The surface our binder covers is a mostly helical face of a bacterial DUF1878 family protein, with a hydrophobic middle and charged side chains around the rim. The binder, a 79-residue miniprotein, lays its third and fourth helices across it.

Here is the target: MDETYFNTKDIAKRNALLKQLIFDLPEDGKDFFLKAYKKERYLDMRLTAIRGYAAFASQEEVAVLMNKMLEILKRRPESTPYNYQEYEILRSAFLMPYLLEKYPYDCFEKFNEQLEKQYDAMPEVYKGIFTCNDKGEHIQLIPPVVVRKQIEEFLRG

And here is the starting binder: SKLDEYRKLVEEFSDEELKEAVDEVIDLFDPNDFEAKYLKEAISILLRIKDKNSKKYRLIRRYVIRGLMRLVRRLAARQ

Structure prediction before any mutation:
């Protein structure tokens, strides 16, 4: 089970496995989820790893990772429009109620405030493009090069 | 739109009305649907919060409503 996650190359499948594992915690989960956090690049998947890590780690250890997440997020206000998929998914982050209940509110409050600030600053033309398909289904995480192509096609008409 | 009208209605729900709406919608999804599973967890968390005037409560409630609206939009899109 745990080995399957790290061997999975498909981002959507890996995301689904990771989200399953926070409800069916692996042995040595502290090390497992810290490794997953370091491996993943999408903020939603990193946040999922933090939730898994939190089942084993102290409040102080969780806060360290969340402060790193906040710093990463702060660096993105001047970044490319390709961040929009992550912002849309993070705003639907079903993980936050669990984390907000269990851990120091201040670091999660700051993360949420920064996220909403950056989302509100997004050009309106980009908002909503990447959160669901024509059927209203949740859009799975996809590679940045694919997102860039989709934005370019959308803007050309 | 009908979805915007529903969202405005939901924003005025009591915690118990919100729980009823969440439970009804979740029952229409696969038990293994991750968004439905997380929303079920989130409403339980919201109901446990004692200080209904806290920023924590308001933020968690916002996430619950966002989660509900995403599932409602998914159902509407199946039509």

Every structure and binding effect here comes from computation and would need confirming by experiment. We compare each variant with the reference, the best design so far, and carry its swaps forward only if it replaces that reference.

We begin with alanine 42 to tryptophan and arginine 73 to valine. The binder's Ala42 rests on target Pro97, while its Arg73 grazes target Thr131 and Cys132. In terms of predicted binding, the pair is a step backward. The tryptophan reaches target Ala93 and Phe94 and hydrogen-bonds to the latter's backbone, while the valine makes no lasting contact. Added contact evidently guarantees nothing, though either swap could be responsible.

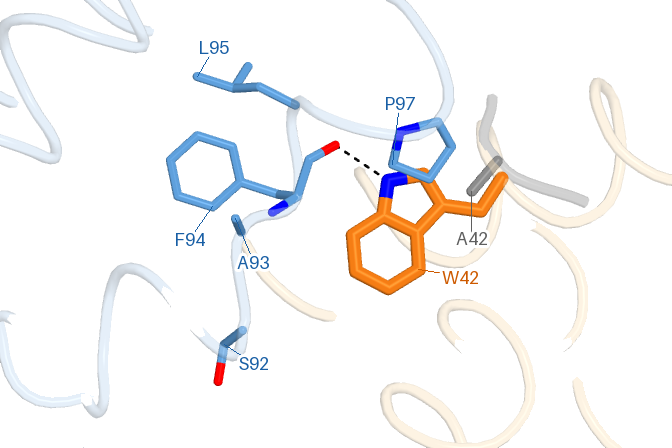
Alanine 42 to tryptophan near target Ala93, Phe94 and Pro97, with the old side chain gray, the new one orange and target residues blue. Only one of the repeated predictions is pictured each time, with dashes for its possible hydrogen bonds; the text counts only contacts that most of the models share.

Next, glutamate 35 to phenylalanine accompanies arginine 73 to valine. The binder's Glu35 lies against target Phe94 and hydrogen-bonds to His138. After these swaps, the binder is predicted to hold on more loosely. The new ring keeps Phe94 but loses His138, the valine meets target Ile129, and the binder shifts. Losing a polar anchor may contribute.

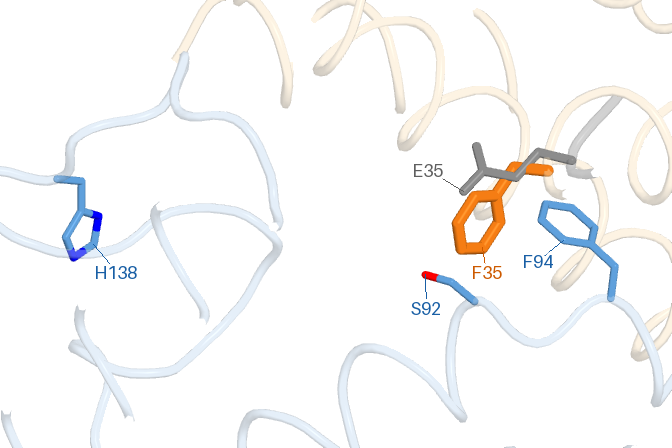
Glutamate 35 to phenylalanine beside target Phe94 and His138.

Now take arginine 73 to lysine alone, at that glancing contact with target Thr131 and Cys132. Once the lysine is in, the binder is expected to bind about as before, so the reference stands. Lysine only brushes target Gly128, suggesting that either positive side chain contributes little here.

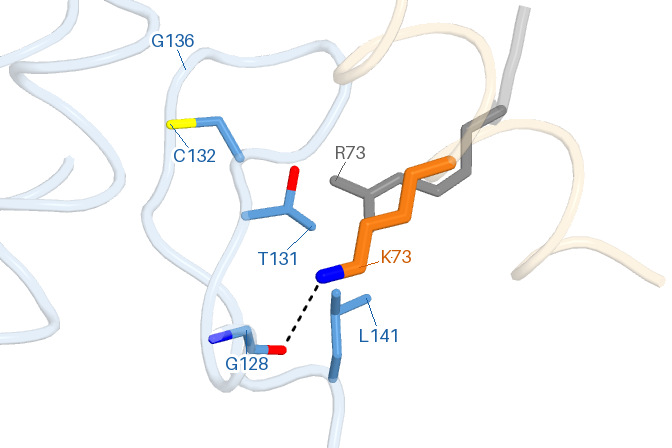
Arginine 73 to lysine near target Gly128, Thr131 and Cys132.

Glutamate 35 to aspartate shortens the acid that touches target Phe94 and His138. For predicted binding, this is a setback. Aspartate trades both partners for a salt bridge with target Arg91. The binder moves, and its Arg66 loses a hydrogen bond to the Arg91 backbone. In this setting, the rearrangement may cost more than the bridge returns.

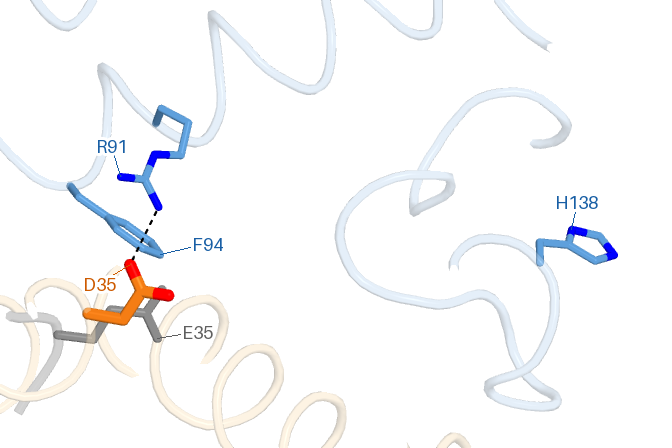
Glutamate 35 to aspartate among target Arg91, Phe94 and His138.

We turn to alanine 42 to serine with tyrosine 63 to methionine. The alanine sits on target Pro97; the tyrosine covers target Ala93, Met96 and Pro97 and hydrogen-bonds to Asn112. With both swaps, the modelled grip is tighter, and this variant becomes the reference. Serine hydrogen-bonds to the Ala93 backbone. Methionine gives up Asn112 but keeps the hydrophobic contacts, and its own backbone also bonds to Ala93. A small polar group and a flexible chain may seat the helices better, though we cannot divide the credit.

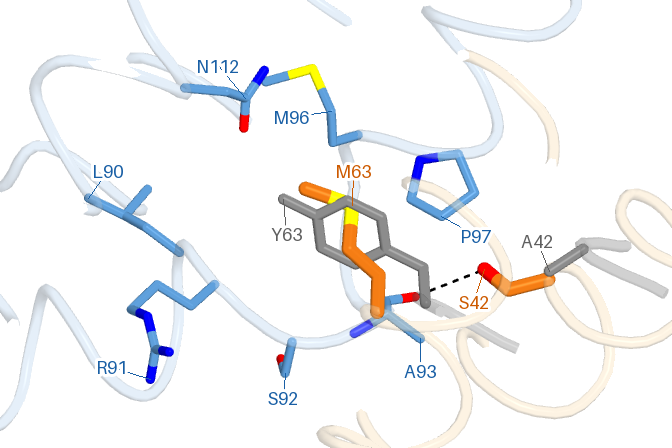
Tyrosine 63 to methionine and alanine 42 to serine around target Ala93, Met96, Pro97 and Asn112.

Tyrosine 38 to leucine alters a third-helix residue spanning target Lys19, Ile22, Phe23, Phe94 and Leu95. Once leucine is there, the binder is predicted to bind more tightly, and we carry it forward. Leucine keeps Phe23, Phe94 and Leu95. The binder resettles, bringing its Phe34 onto target Ile22 and Phe23 and its Glu35 into a salt bridge with target Arg91. A smaller, wholly nonpolar side chain probably fills this hydrophobic patch while leaving its neighbors room.

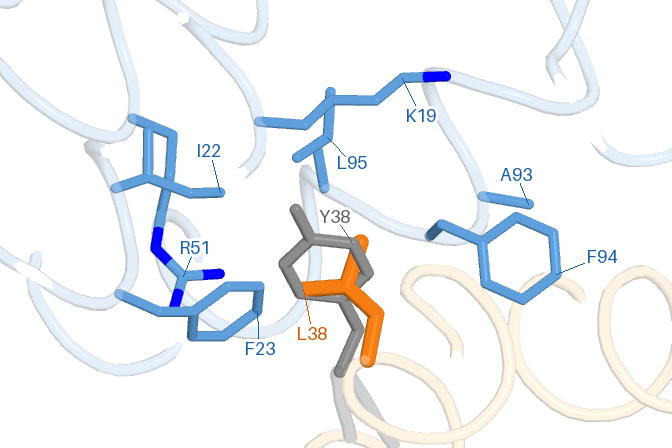
Tyrosine 38 to leucine among target Ile22, Phe23, Phe94 and Leu95.

Consider phenylalanine 34 to asparagine with glutamate 35 to aspartate. The ring lies on target Lys19, Ile22 and Phe23, and the acid pairs with target Arg91. In computed binding, this falls behind the reference. Asparagine retains only Lys19, and aspartate touches target Phe94 without the salt bridge. Giving up hydrophobic cover and a charge pair together may explain the loss.

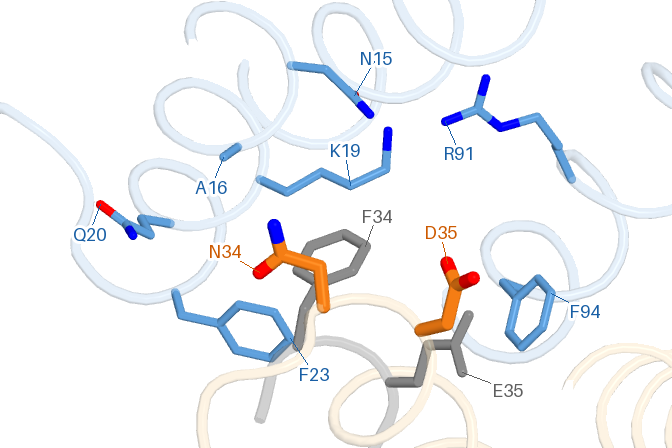
Phenylalanine 34 to asparagine and glutamate 35 to aspartate near target Lys19, Phe23, Arg91 and Phe94.

Phenylalanine 34 to asparagine returns, now with arginine 70 to histidine. The binder's Arg70 touches target Leu90 and Phe94 and hydrogen-bonds to the backbone of Phe130, Cys132 and Asn133, but sits near the like-charged Arg91. After these swaps, the predicted hold is about as tight as the reference's, which stays. Histidine keeps just Phe94, while asparagine bonds to the backbone of target Ala16. That bond and reduced repulsion might offset the losses.

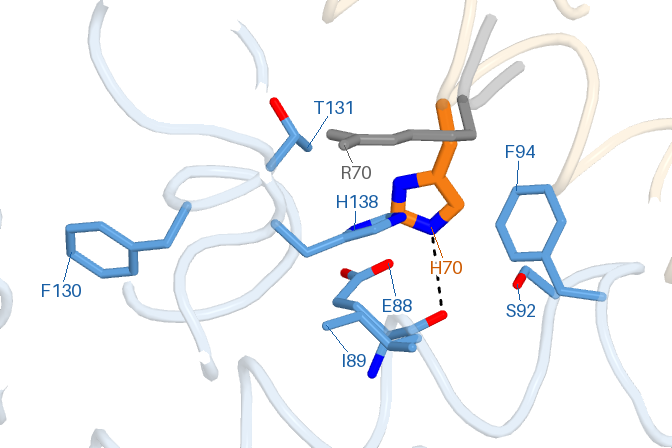
Arginine 70 to histidine near target Phe94, Phe130 and Thr131.

Serine 14 to aspartate changes a binder loop residue with no stable target contact. With aspartate present, the binder is expected to bind more loosely. The new residue also stays clear of the target, and scattered contact changes elsewhere offer no clear explanation.

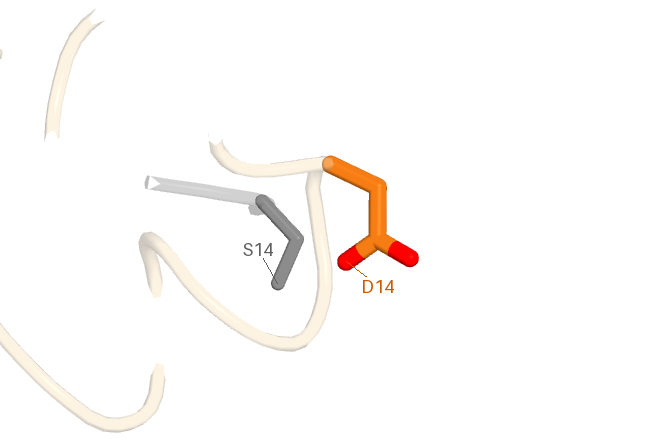
Serine 14 to aspartate, with no target residue close enough to draw.

Near the binder's tail, we try arginine 74 to glutamate and alanine 76 to serine. The arginine touches target Asp134, and the alanine touches target Ile151 and Phe154. Predicted binding takes a step backward. Glutamate moves to target His138, and serine loses steady contact. A negative charge may be unwelcome near Asp134, as may a hydroxyl beside hydrophobic partners.

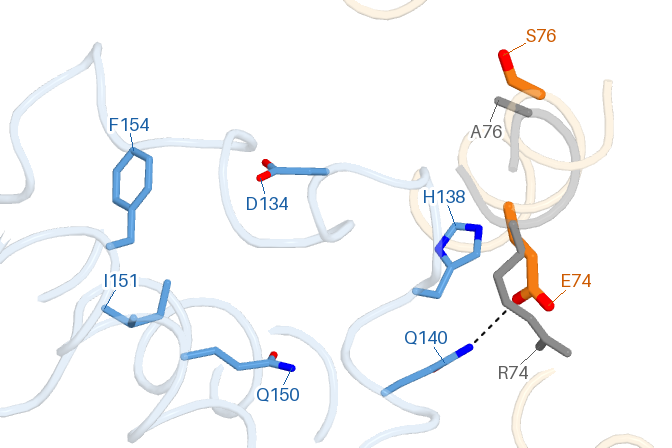
Arginine 74 to glutamate and alanine 76 to serine near target Asp134, His138, Ile151 and Phe154.

Then come leucine 38 to isoleucine and serine 42 to alanine. The leucine contacts target Phe23, Phe94 and Leu95, and the serine now simply rests on target Pro97. After this pair, the modelled hold is far looser. Isoleucine misses Leu95, alanine keeps Pro97, and fourth-helix contacts with target Ala93 and Leu100 slip. Branching nearer the backbone may fit poorly at 38, although the missing hydroxyl at 42 could also matter.

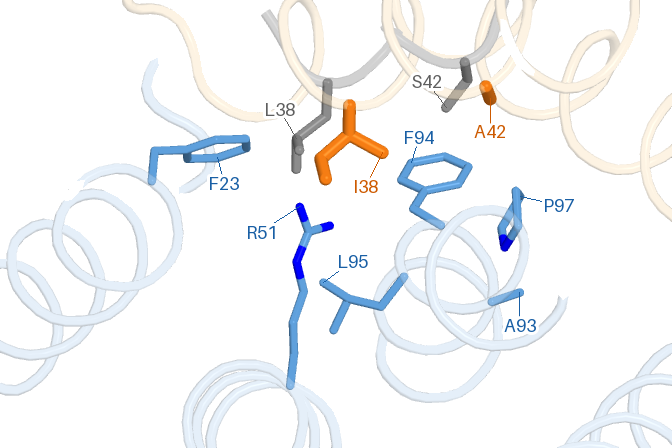
Leucine 38 to isoleucine and serine 42 to alanine beside target Phe23, Phe94, Leu95 and Pro97.

On the fourth helix, we pair lysine 56 to glutamate with leucine 59 to methionine. The lysine hydrogen-bonds to the backbone of target Leu100, and the leucine nestles against target Leu100 and Tyr105. Once both are changed, predicted binding is far weaker. No reliable bound arrangement emerges, so we cannot read new contacts. Glutamate cannot donate lysine's hydrogen bond and may be repelled by this acidic edge of the target, but methionine's part is unknown.

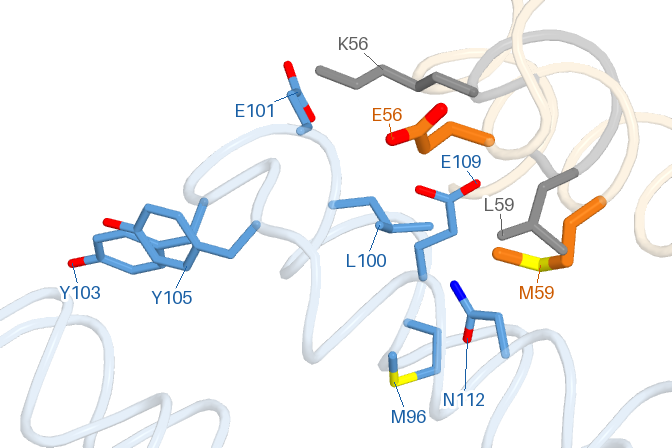
Leucine 59 to methionine and lysine 56 to glutamate near target Leu100, Glu101, Tyr105 and Glu109.

Our next variant combines phenylalanine 34 to methionine, at target Lys19, Ile22 and Phe23, with isoleucine 60 to leucine, at target Pro97 and Leu100. In terms of expected binding, it loses ground. Leucine keeps the same partners, while methionine exchanges Ile22 for Gln20. The binder shifts, parting its Glu35 from target Arg91 and its Leu38 from target Leu95. Even conservative swaps can apparently unsettle their neighbors.

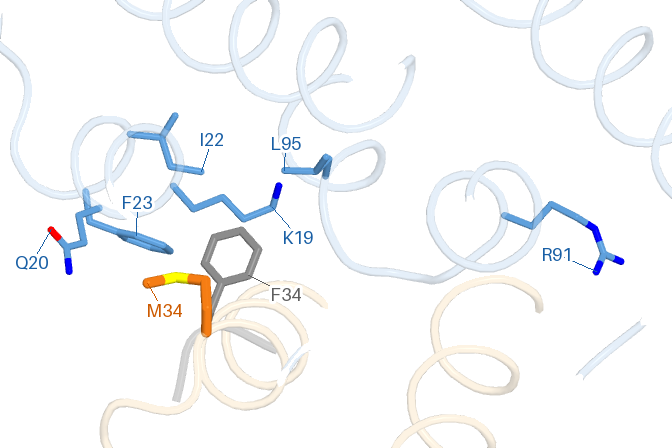
Phenylalanine 34 to methionine near target Lys19, Gln20, Ile22 and Phe23.

Now phenylalanine 34 to tyrosine joins arginine 70 to glutamine, changing the ring on target Phe23 and the side chain bonded to the backbone around target Cys132. Afterward, the binder is predicted to hold about as tightly, and the reference is unchanged. Tyrosine preserves the ring's contacts and adds target Arg91. Glutamine keeps target Leu90 and Phe94 and hydrogen-bonds to Thr131. Each plausibly does enough of its predecessor's job.

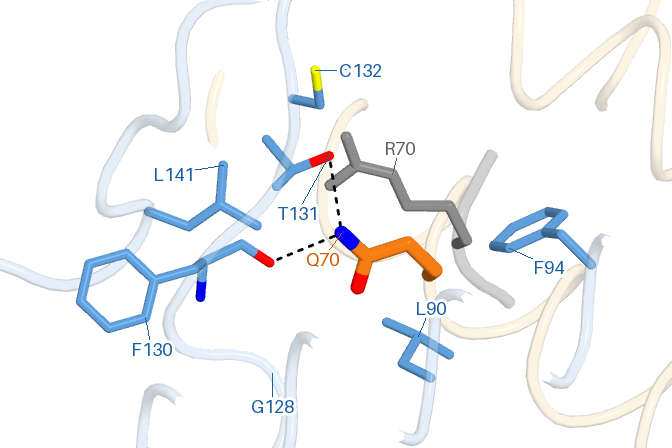
Arginine 70 to glutamine near target Leu90, Phe94 and Thr131.

Here is arginine 70 to histidine by itself, at the residue linking target Leu90 and Phe94 with that stretch of backbone. With histidine in place, computed binding is weaker. The ring stays on Leu90 and Phe94 but makes none of the backbone hydrogen bonds, and binder Arg74 leaves target Asp134. Here, apparently, nothing makes up for those losses.

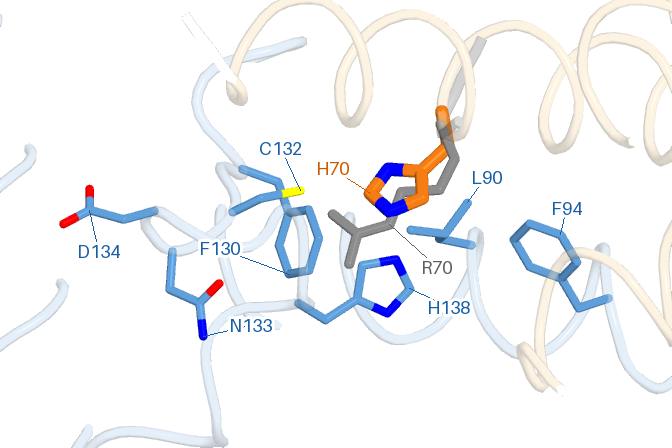
Arginine 70 to histidine near target Leu90, Phe94, Phe130, Cys132 and Asn133.

Back on the third helix, we try phenylalanine 34 to tryptophan with isoleucine 45 to glycine. The phenylalanine covers target Ile22 and Phe23, and the isoleucine lies across target Pro97, Tyr98 and Glu101. For predicted binding, this is a large step backward. Tryptophan leaves its patch for target Phe94 and Gln140, and glycine scarcely reaches Glu101. Both hydrophobic contacts are disrupted, and glycine may also destabilize the helix.

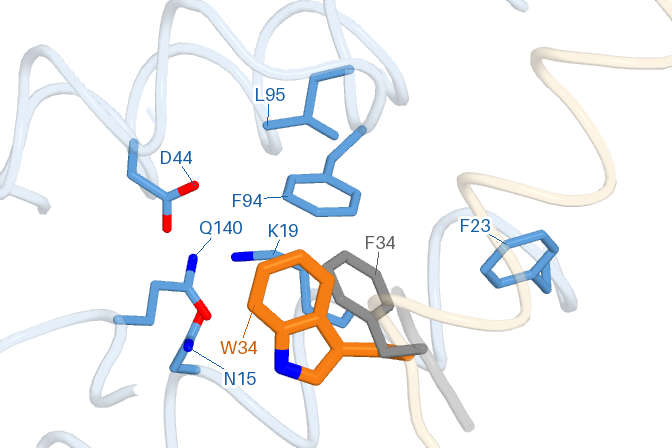
Phenylalanine 34 to tryptophan near target Lys19, Phe23, Phe94 and Gln140.

Leucine 39 to arginine changes another residue lying against target Phe94. After the swap, the binder's predicted hold is much looser. Arginine still touches Phe94, but the binder shifts, its Glu35 leaving that ring and its Arg66 leaving target Ile89 and Ala93. A long, charged side chain probably suits this hydrophobic spot poorly.

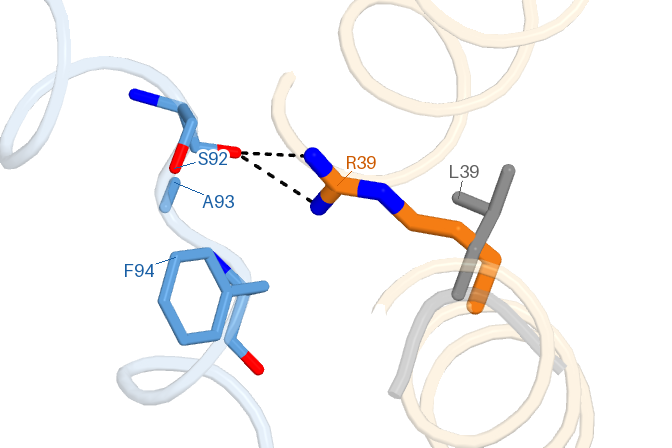
Leucine 39 to arginine beside target Ser92, Ala93 and Phe94.

We now combine glutamate 35 to aspartate, at the salt bridge with target Arg91, and arginine 70 to histidine, at the backbone bonds around target Cys132. Once both are in, the binder is predicted to bind more tightly, giving us a new reference. Aspartate keeps both Arg91 and Phe94, while histidine rests on target Leu90 and Phe94 without the backbone bonds. Each swap fared worse alone, though aspartate was tried on the starting design. Perhaps removing a positive charge near Arg91 favors the shorter bridge, but the contacts do not settle it.

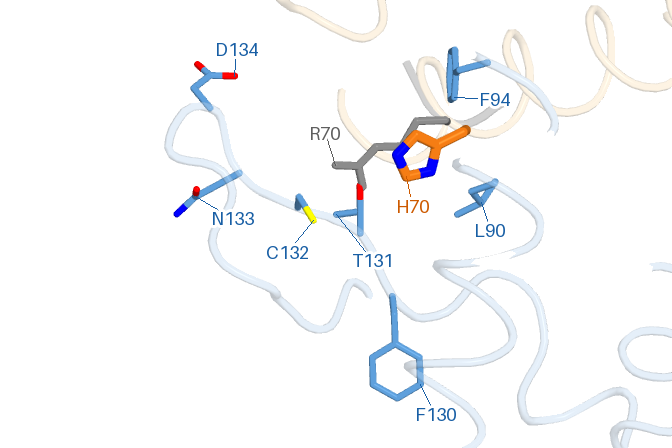
Arginine 70 to histidine beside target Leu90, Phe94 and Cys132.

Take lysine 56 to histidine with leucine 59 to glutamine. The lysine bonds to the backbone of target Leu100, and the leucine contacts target Leu100, Tyr105 and Asn112. In modelled binding, this variant falls far behind. Histidine touches Leu100 without the hydrogen bond, and glutamine only skims target Asn112 and Glu113. Losing a polar anchor along with hydrophobic packing is the likely reason.

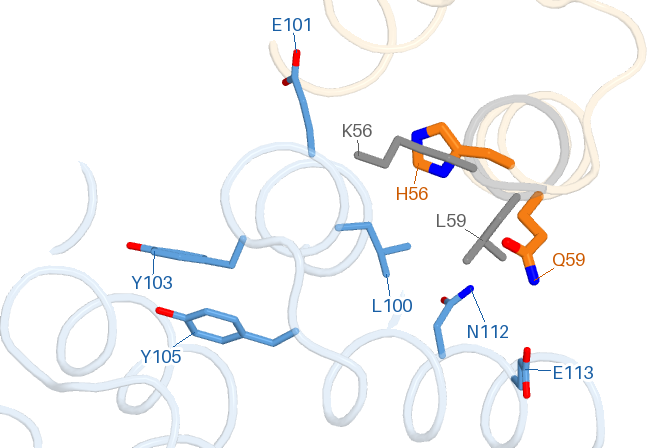
Leucine 59 to glutamine and lysine 56 to histidine near target Leu100, Tyr105, Asn112 and Glu113.

The best design overall therefore carries Asp35, Leu38, Ser42, Met63 and His70. It is predicted to bind far better than the start, with a confidently modelled interface.

Its sequence is: SKLDEYRKLVEEFSDEELKEAVDEVIDLFDPNDFDAKLLKESISILLRIKDKNSKKYRLIRRMVIRGLMHLVRRLAARQ

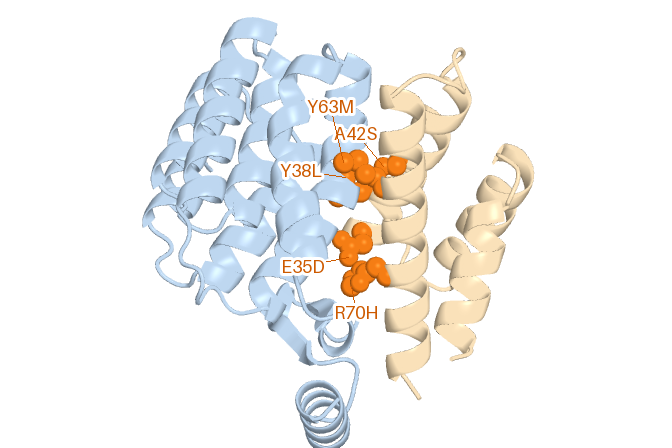
The final complex, with the target pale blue, the binder pale orange and side chains that differ from the start as orange spheres.

So what does this target want? The predictions favor a well-fitted hydrophobic center: binder Leu38 and Leu39 around target Phe94, Phe34 on target Ile22 and Phe23, and Ile45, Leu59, Ile60 and Met63 along the target's stretch from Ala93 to Tyr105. Leucine at 38 is the clearest individual gain, while small Ser42 and flexible Met63 earn their places together.

Around the rim, the favored design matches charges. Binder Asp35 and Glu41 meet target Arg91 and Arg51, while binder Arg48, Lys55, Arg62 and Arg66 meet target Glu101, Glu109 and Glu116. Binder Lys56 supplies a hydrogen bond to the target backbone.

The predictions argue against arginine at binder position 39 and, less certainly because the swaps came in pairs, against tryptophan at 34 or 42, isoleucine at 38, glycine at 45, and replacing Lys56 and Leu59 together. Positions 35 and 70 are best chosen jointly, since aspartate and histidine are favored there only in combination.